Client: The target is 5-carboxymethyl-2-hydroxymuconate isomerase from Streptomycetaceae, and the site spans two helices and their adjoining loops.

The target sequence is: MPHLTVEYSANTAGSFDPRSLAEDLHQAVVTIAGGRAGGCKTRFVRQDEVYIADGSPHYAMVHLEIALLSGRTAETKRALSAAAIDLLRRHVAPMPRFEVQCSVDIRDLDGDAYARHDEPRTEQ

The starting nanobody is: DVQLVESGGGLVQPGGSLRLSCAASGRIPDTYWMGWFRQAPGKEREFIGAILQILGLTYYAVSEKGRFTISRDNSKNTLYLQMNSLRPEDTAVYYCAAFPSIEALHTGEEGVYWGQGTLVTVSS

Predicted starting complex, target first:
């Protein structure tokens, strides 16, 4: 059930491999917050039009939101945001002509209001 | 079978330094954290920090003030805790642990391997 959203400015496209990043992020969620990797869903959202700070074209952004069912401790969330920001820094290739601003936010999903349904695969 | 054995504890004067070792035997998955805890008399066990092999992450508890450094020698399967600028309030039994997630430390510690501990006394 963890939902991860990587939102990035178009000028960072190609600076990281989405699959490789998602694999590491899912491992980080499981090894920090618990659960199983099979419940993690990561989506990559390219933003073609951004305005960062004063609008200079040399600014770039990568923002990760990780939504978890509520009930994890503050220590767990801090550990997860620290690990996630480090993974973003390692995955995003150096872009010396840009100031790349990375951020991570950990959000709680209200477990009493969260619903899911999986439609099983019935054919190969 | 996994066993963790701490060593290097003893009596040290305030302001001194000490390096603790944790020798691991048996197979610990690289998806496990290996880390350090301490328990002062009459107090609850306190997380210090840990290393996660599979992602190459090191994480320190929020309460850690930068006097302690965790490292690992993979060739010797040994975890270290370098403690500097020791104070009397650092007097505790120090434990090495291997655990599947940061959250597991808060949910009853299922799957956690503990060492027997090594006593550190900081006194004039």
């Amino acid at each position: 059930m963890p939902h991860l959203t990587v939102e990035y400015s178009a000028n960072t496209a190609g600076s990281f491999d989405p699959r490789s990043l998602a694999e590491d992020l899912h491992q980080a969620v499981v090894t920090i917050a618990g659960g199983r990797a099979g419940g993690c869903k990561t989506r990559f959202v390219r933003q073609d039009e951004v305005y960062i700070a004063d609008g200079s074209p040399h600014y770039a952004m990568v923002h990760l939101e990780i939504a978890l069912l509520s009930g994890r401790t503050a220590e767990t969330k801090r550990a997860l945001s620290a690990a996630a920001i480090d993974l973003l820094r390692r995955h995003v290739a150096p872009m010396p002509r840009f100031e790349v601003q990375c951020s991570v936010d950990i959000r709680d999903l209200d477990g009493d209001a969260y619903a899911r349904h999986d439609e099983p695969r019935t054919e190969q | 079978d996994v066993q963790l054995v701490e060593s290097g504890g003893g009596l040290v004067q305030p302001g001194g330094s000490l390096r603790l070792s944790c020798a691991a035997s048996g197979r610990i998955p690289d998806t496990y954290w290996m880390g350090w805890f301490r328990q002062a008399p009459g107090k609850e066990r306190e997380f210090i920090g840990a290393i996660l092999q599979i992602l190459g992450l090191t994480y320190y508890a929020v309460s850690e003030k930068g006097r302690f450094t965790i490292s690992r020698d993979n060739s010797k399967n040994t975890l270290y805790l370098q403690m500097n600028s020791l104070r009397p309030e650092d007097t505790a039994v120090y434990y090495c642990a291997a655990f599947p997630s940061i959250e597991a430390l808060h949910t009853g510690e299922e799957g956690v391997y503990w060492g027997q501990g090594t006593l550190v006394t900081v006194s004039s």

How do they meet?

Consultant: All structures and binding outcomes here are computed, not measured. Numbering runs sequentially along each chain. The nanobody's W33 in CDR1 and I102 and E103 in CDR3 hydrogen-bond to the target backbone at T31 and I32, near the end of one helix. CDR2 reaches from that helix to the other, which carries target E75 through R90. Each variant is compared with the baseline, meaning the best design so far.

Client: What happens with D30S, I54A, L57I and H106A in the nanobody?

Consultant: The predicted effect is strongly negative. In the baseline, I54 meets target Q27, L57 meets target A83 and D86, and H106 meets target T73, while D30 has no lasting partner. Trimming or reshaping several contacting side chains may remove too much support, but the variant cannot be placed reliably.

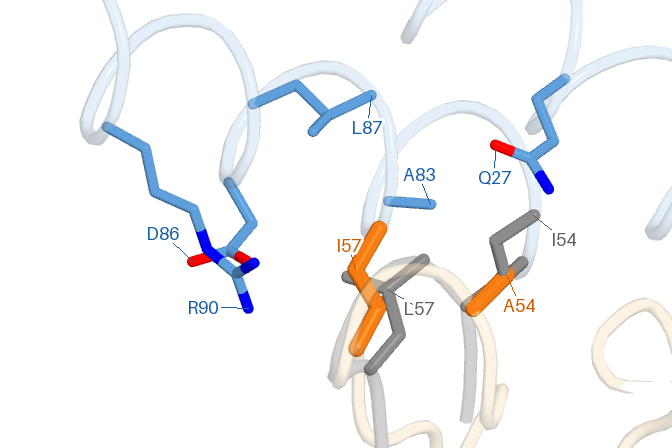
L57I and I54A are shown near target Q27, A83 and D86, with old side chains gray, new ones orange and target residues blue. These views use one predicted model apiece and draw its polar contacts as dashes; some don't hold up in repeat predictions, and the text doesn't count them.

Client: And H106L alone?

Consultant: Computed binding goes down. This CDR3 histidine rests against target T73, whereas leucine lies against target E75. Giving up a polar ring beside these polar residues seems a poor trade in this background.

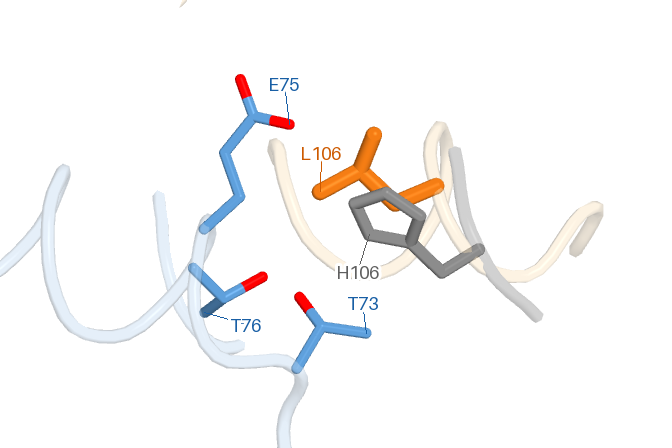
H106L is shown beside target T73, E75 and T76.

Client: What about L52V, Y59S and S101D?

Consultant: They are predicted to be very damaging, and no dependable binding arrangement emerges. Originally L52 touches target T31, Y59 covers target E75 and A79, and S101 sits against target T31 and I32. Losing the aromatic ring or pressing a charge against the helix end could each be costly.

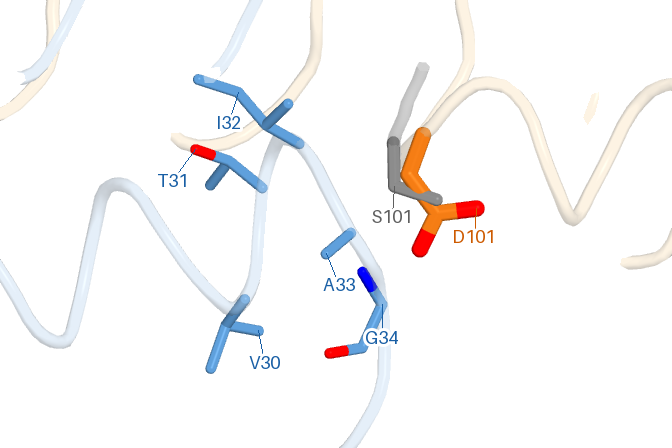
S101D is overlaid on the earlier design's pose, near target T31, I32 and A33.

Client: How do Y59F, P100L, E103D and H106G fare?

Consultant: This variant is expected to be a much weaker binder. E103 makes a backbone hydrogen bond with target I32 and reaches target A33, R72 and T76; the shorter aspartate bonds only to target T73 and T76. F59 trades target E75 for R78, L100 loses proline's glancing contact with target T31, and G106 lets go of target T73. The nanobody shifts, and its W33 loses hold of target T31 and I32. No single substitution can be blamed.

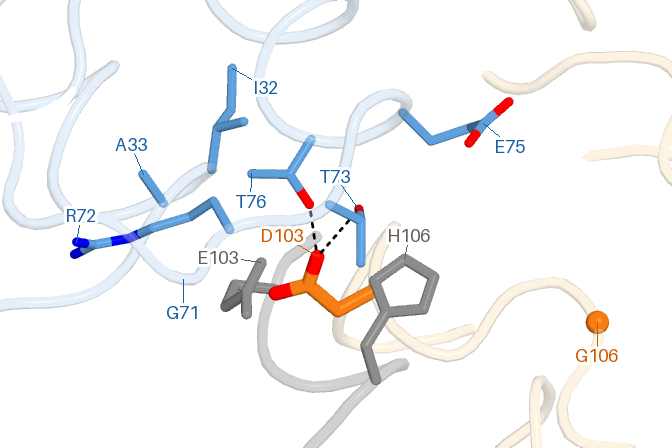
E103D and H106G are shown with target I32, R72, T73 and T76.

Client: What do L57I, T107R and V112I do?

Consultant: The predicted effect is negative. In CDR2, I57 keeps target A83 but exchanges D86 for L87. In CDR3, R107 gains a hydrogen bond to the backbone of target G71, while position 112 stays out of contact. An added hydrogen bond does not guarantee a better design, and isoleucine's branching may fit the helix less well.

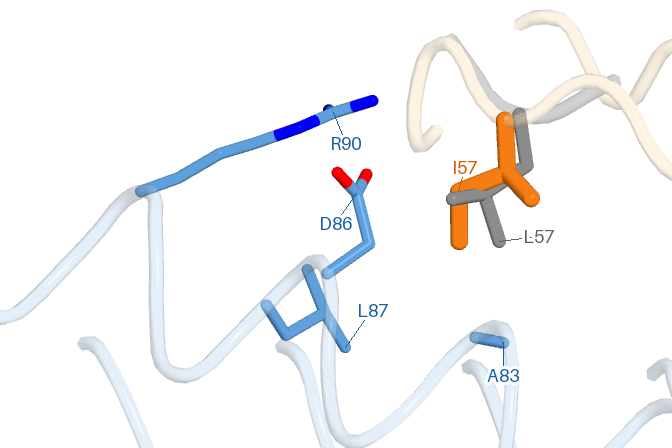
L57I is shown against target A83, D86 and L87.

Client: What about G56R?

Consultant: It is predicted to be advantageous and enters the baseline. Both glycine and arginine at this CDR2 position only graze target R90, so the contacts do not explain the gain.

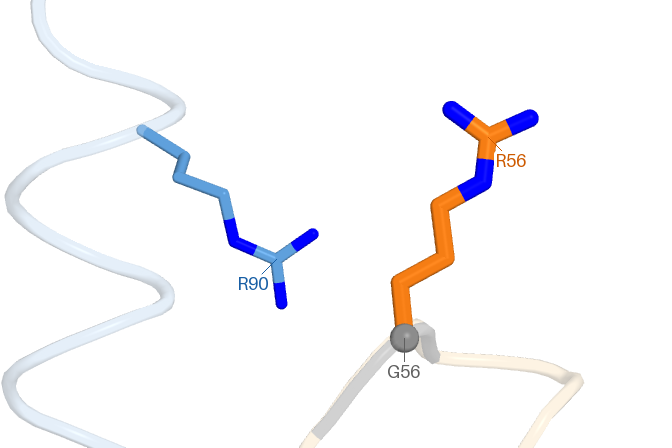
G56R is shown near target R90.

Client: And W33Y, L52W and Y59T?

Consultant: Computed binding goes down sharply, with no trustworthy placement. In the baseline, W33 bonds to the backbone of target T31, which L52 also touches, and Y59 lies across target E75, R78 and A79, hydrogen-bonding to R78. Tyrosine may not reproduce tryptophan's bond geometry, W52 may crowd the helix, and threonine lacks the reach of Y59.

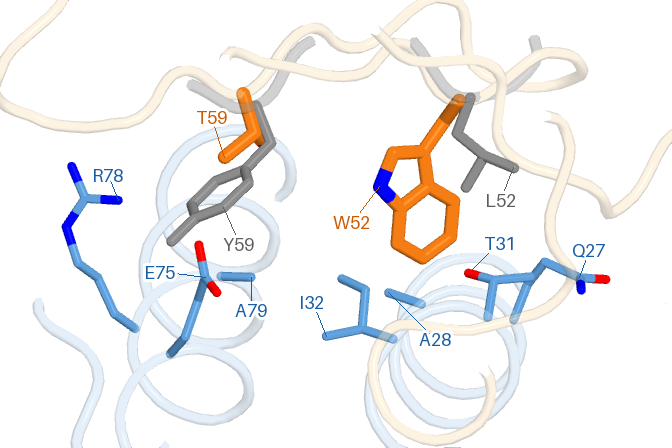
Y59T and L52W are overlaid on the earlier design's pose, near target T31, E75, R78 and A79.

Client: What comes of L52N, Q53E, L57F and H106L?

Consultant: This variant is expected to be a stronger binder, and all four substitutions carry forward. F57 adds target A82 to leucine's contacts with A83 and D86, plausibly because a flat ring fits well over small alanines. N52 eases away from target T31, position 53 remains without a steady partner, and L106 stays against target E75 while losing histidine's hydrogen bond to it and contact with target T73.

Elsewhere, nanobody L55 moves from target D24 to I32, Y59 gains target A82, and E103 bonds to target T73. Since H106L alone is unfavorable in the starting design, its companions may offset it or change its setting.

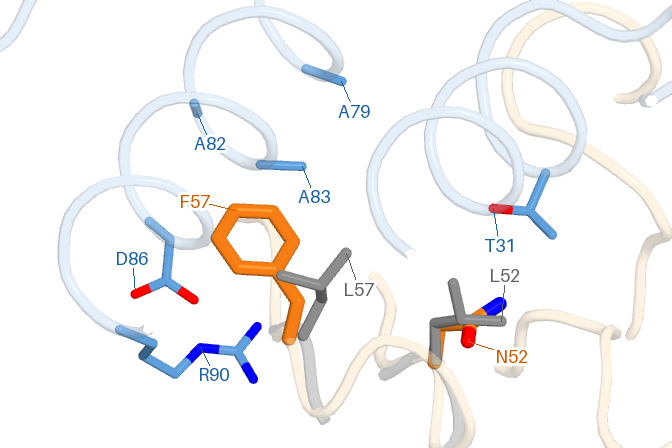
L57F and L52N are shown with target T31, A82, A83 and D86.

Client: What if N52L restores the leucine?

Consultant: That is less likely to bind, by the model, so N52 stays. Leucine presses against target T31 again, and nanobody L55 returns from target I32 to D24. This isolates a benefit of asparagine, whose lighter touch may let L55 settle against a hydrophobic partner.

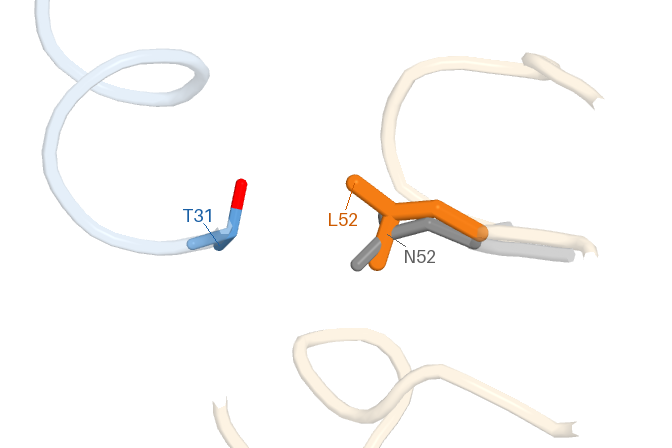
N52L is shown beside target T31.

Client: How about R56W, Y59I and E103V?

Consultant: The predicted effect is severely negative, and the binding geometry becomes uncertain. Replacing R56 removes a positive charge near target R90, which might seem helpful. However, isoleucine cannot supply the hydrogen bonds Y59 makes to target E75 and R78, nor valine the side-chain bonds E103 makes to target T73 and T76. Those losses probably dominate.

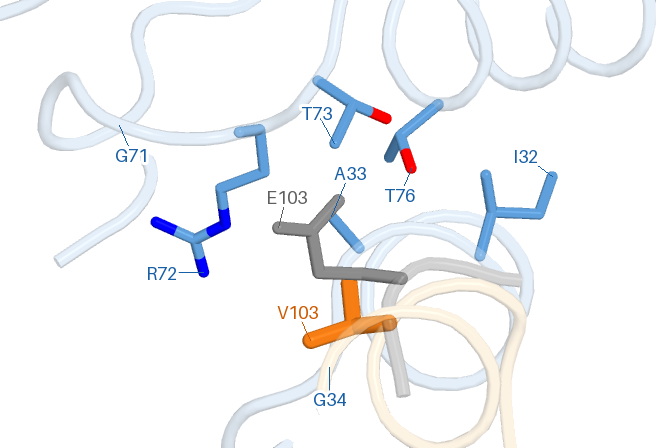
E103V is overlaid on the earlier design's pose, near target I32, R72, T73 and T76.

Client: What does S101W do alone?

Consultant: It is predicted to be highly damaging. Tryptophan keeps serine's contacts with target T31 and I32 and adds G34, but nanobody L106 loses target E75. The bulky ring probably disturbs how CDR3 sits at the helix end.

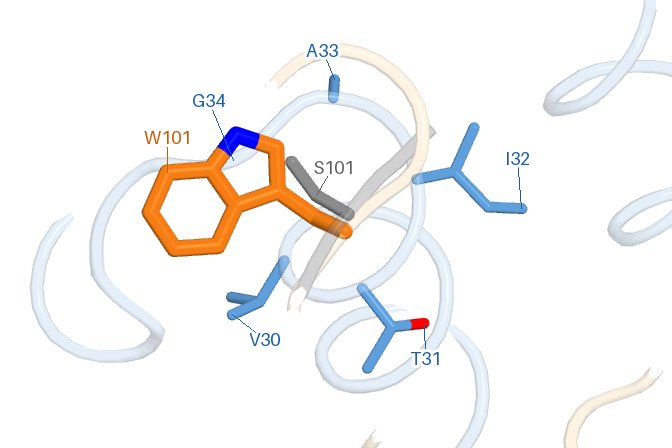
S101W is shown against target T31, I32 and G34.

Client: And T31F, W33Y, R56D and Y59G in the nanobody?

Consultant: The variant is far less likely to bind, by the model, and has no reliable placement. The nanobody's own T31, in CDR1, only brushes target Q27 and T31. D56 could in principle complement target R90, but glycine removes the whole ring spanning target E75 to A82, and W33Y alters a hydrogen-bond donor to the target backbone. Their effects cannot be separated.

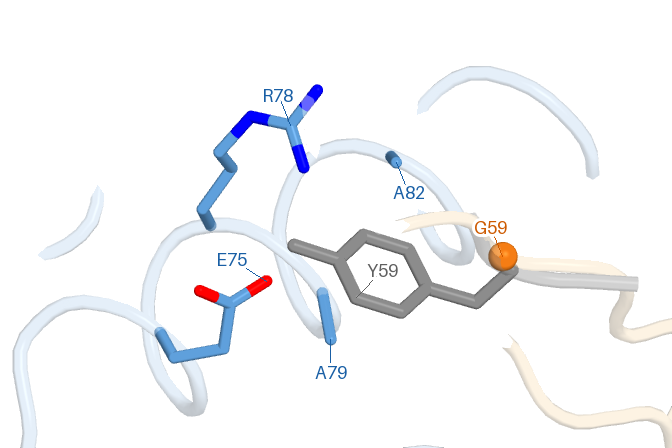
Y59G is overlaid on the earlier design's pose, near target E75, R78, A79 and A82.

Client: What happens with N52L, I54A, R56G and F57I?

Consultant: Computed binding goes down steeply. A54 scarcely reaches target Q27, and I57 retains target A83 but loses A82 and D86. Nanobody L55 slips from target I32, and Y59 loses its hydrogen bond to target E75. The variant also reverses the individually favorable choices at 52 and 56, so several costs may accumulate across CDR2.

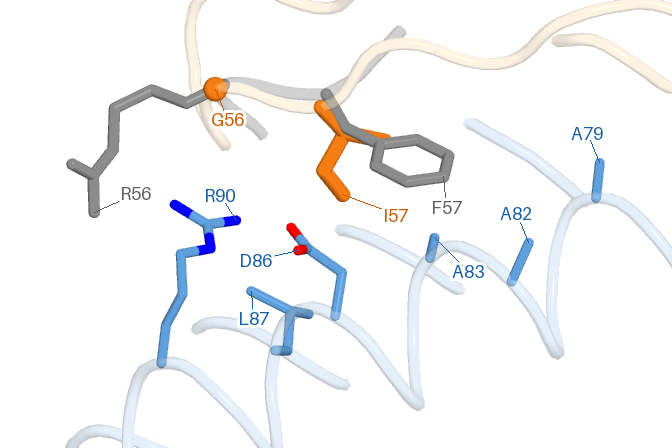
F57I and R56G are shown with target A82, A83, D86 and R90.

Client: What about E53Q, F57I and L106V?

Consultant: It is expected to be a far weaker binder. Position 53 has no steady contact either way, and V106 touches target T73 as well as E75. I57 again covers only target A83, and nanobody L55 loses target I32 even with N52 present. The missing ring is a plausible cause, though it is not isolated.

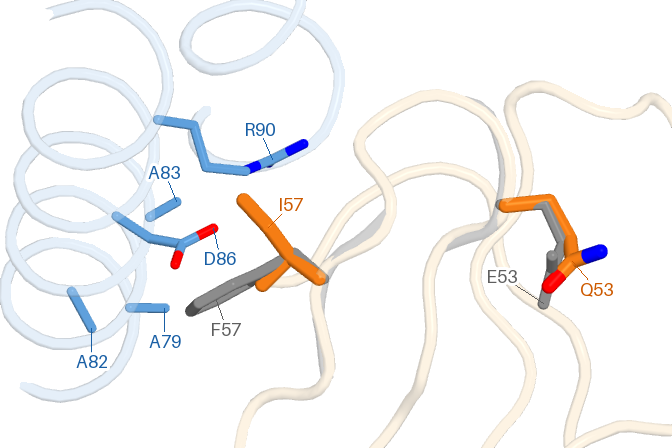
F57I and E53Q are shown with target A82, A83 and D86.

Client: And P29S, I54A, F57I and L106D?

Consultant: Together they are predicted to be very damaging. Position 29 in CDR1 stays off the target, A54 largely gives up target Q27, and I57 meets target A83 and L87 while losing A82 and D86. D106 leaves target E75 to bond with T73, as nanobody E103 loses its own bonds there, suggesting that the two carboxylates compete. Nanobody L55 also loses target I32.

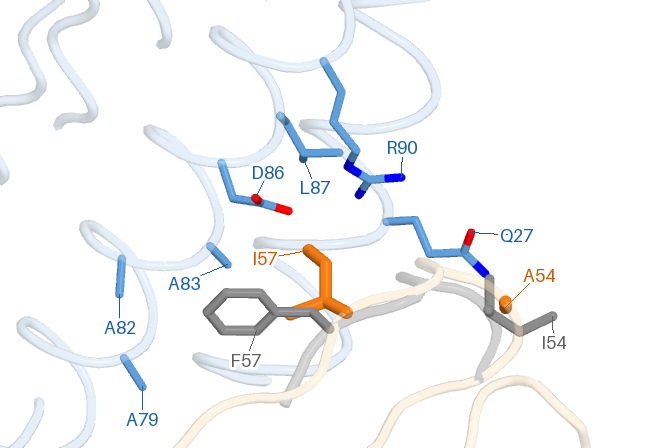
F57I and I54A are shown near target Q27, A83 and L87.

Client: What does V112I do by itself?

Consultant: It is predicted to be tolerated, with essentially no change, and the baseline stays. Neither of these similar side chains makes lasting contact with the target from this CDR3 position.

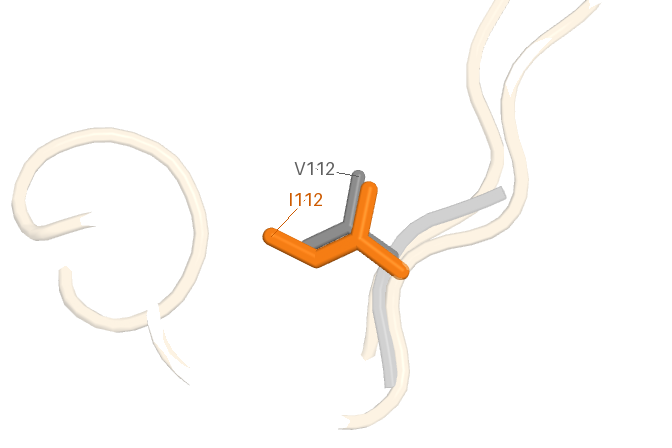
V112I is shown with no target residue close enough to draw.

Client: And L105G, E109Q and V112I together?

Consultant: Computed binding goes up, and this becomes the baseline. None of these CDR3 positions steadily touches the target before or after, although framework V62 gains contact with target E75. Because V112I alone is neutral, L105G or E109Q probably contributes, perhaps through loop shape or charge, but direct contacts do not settle it.

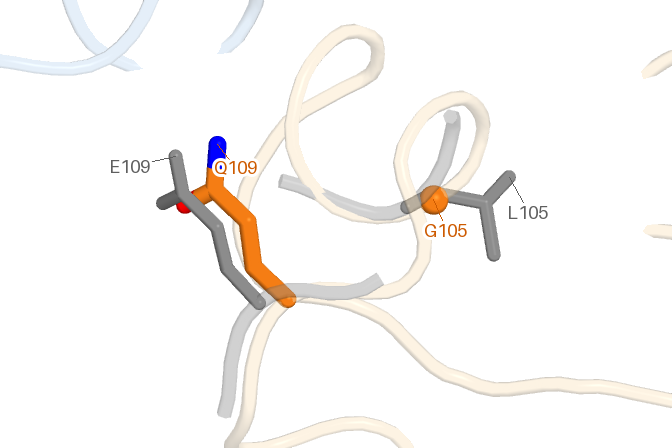
L105G and E109Q are shown with no target residue close enough to draw.

Client: How do W33I, F57Y, Y59E and I102R fare?

Consultant: The predicted effect is heavily negative, with no credible bound arrangement. I102 normally nestles between target I32 and A79 while its backbone bonds to target T31 and I32, and a long, charged arginine probably suits that nonpolar spot poorly. I33 lacks tryptophan's hydrogen-bond donor, E59 would bring an acid toward target E75, and Y57 adds a hydroxyl to the ring covering target A82, A83 and D86. Any of these could contribute.

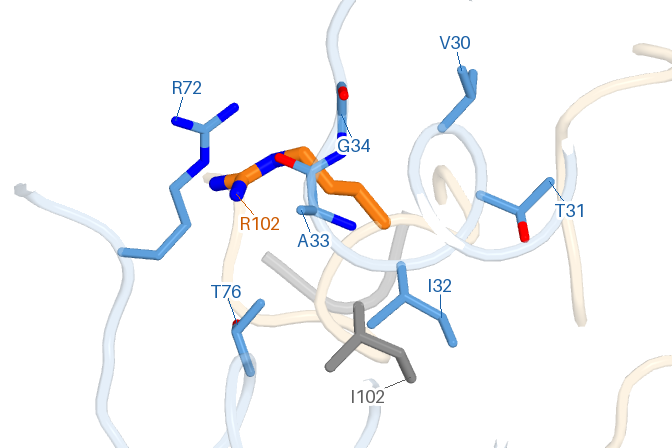
I102R is overlaid on the earlier design's pose, near target T31, I32 and T76.

Client: Which design is best overall?

Consultant: It is the one carrying L52N, Q53E, G56R, L57F, L105G, H106L, E109Q and V112I. It is expected to be a much stronger binder than the start, and its interface is modelled with confidence.

Its sequence is: DVQLVESGGGLVQPGGSLRLSCAASGRIPDTYWMGWFRQAPGKEREFIGAINEILRFTYYAVSEKGRFTISRDNSKNTLYLQMNSLRPEDTAVYYCAAFPSIEAGLTGQEGIYWGQGTLVTVSS

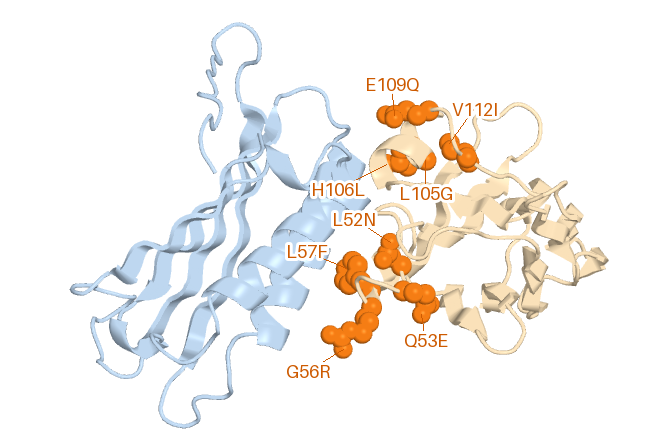
The whole final complex is shown with the target pale blue, the binder pale orange and side chains that differ from the start as orange spheres.

Client: What does this target want from a binder?

Consultant: The predictions favor hydrogen bonds to the target backbone at T31 and I32, supplied by the nanobody's W33 side chain and the backbones of I102 and E103. Around them, they favor a small residue at 101, a hydrophobic one at 102, and glutamate's reach at 103 toward target T73 and T76.

Along the other helix, they favor aromatic rings: F57 over target A82, A83 and D86, and Y59 hydrogen-bonding to target E75 and R78, supported by the backbones of framework Y60 and V62. Elsewhere in CDR2, they favor I54 against target Q27, L55 against target I32, asparagine over leucine at 52, and arginine over glycine at 56, despite nearby target R90.

They disfavor bulk at 101 and combinations that replace W33 or Y59, shorten I54 or E103, put isoleucine at 57, or charge position 101 or 102. The preferences at 52 and 56 and against tryptophan at 101 rest on single substitutions, while the rest are inferred from contacts and grouped changes.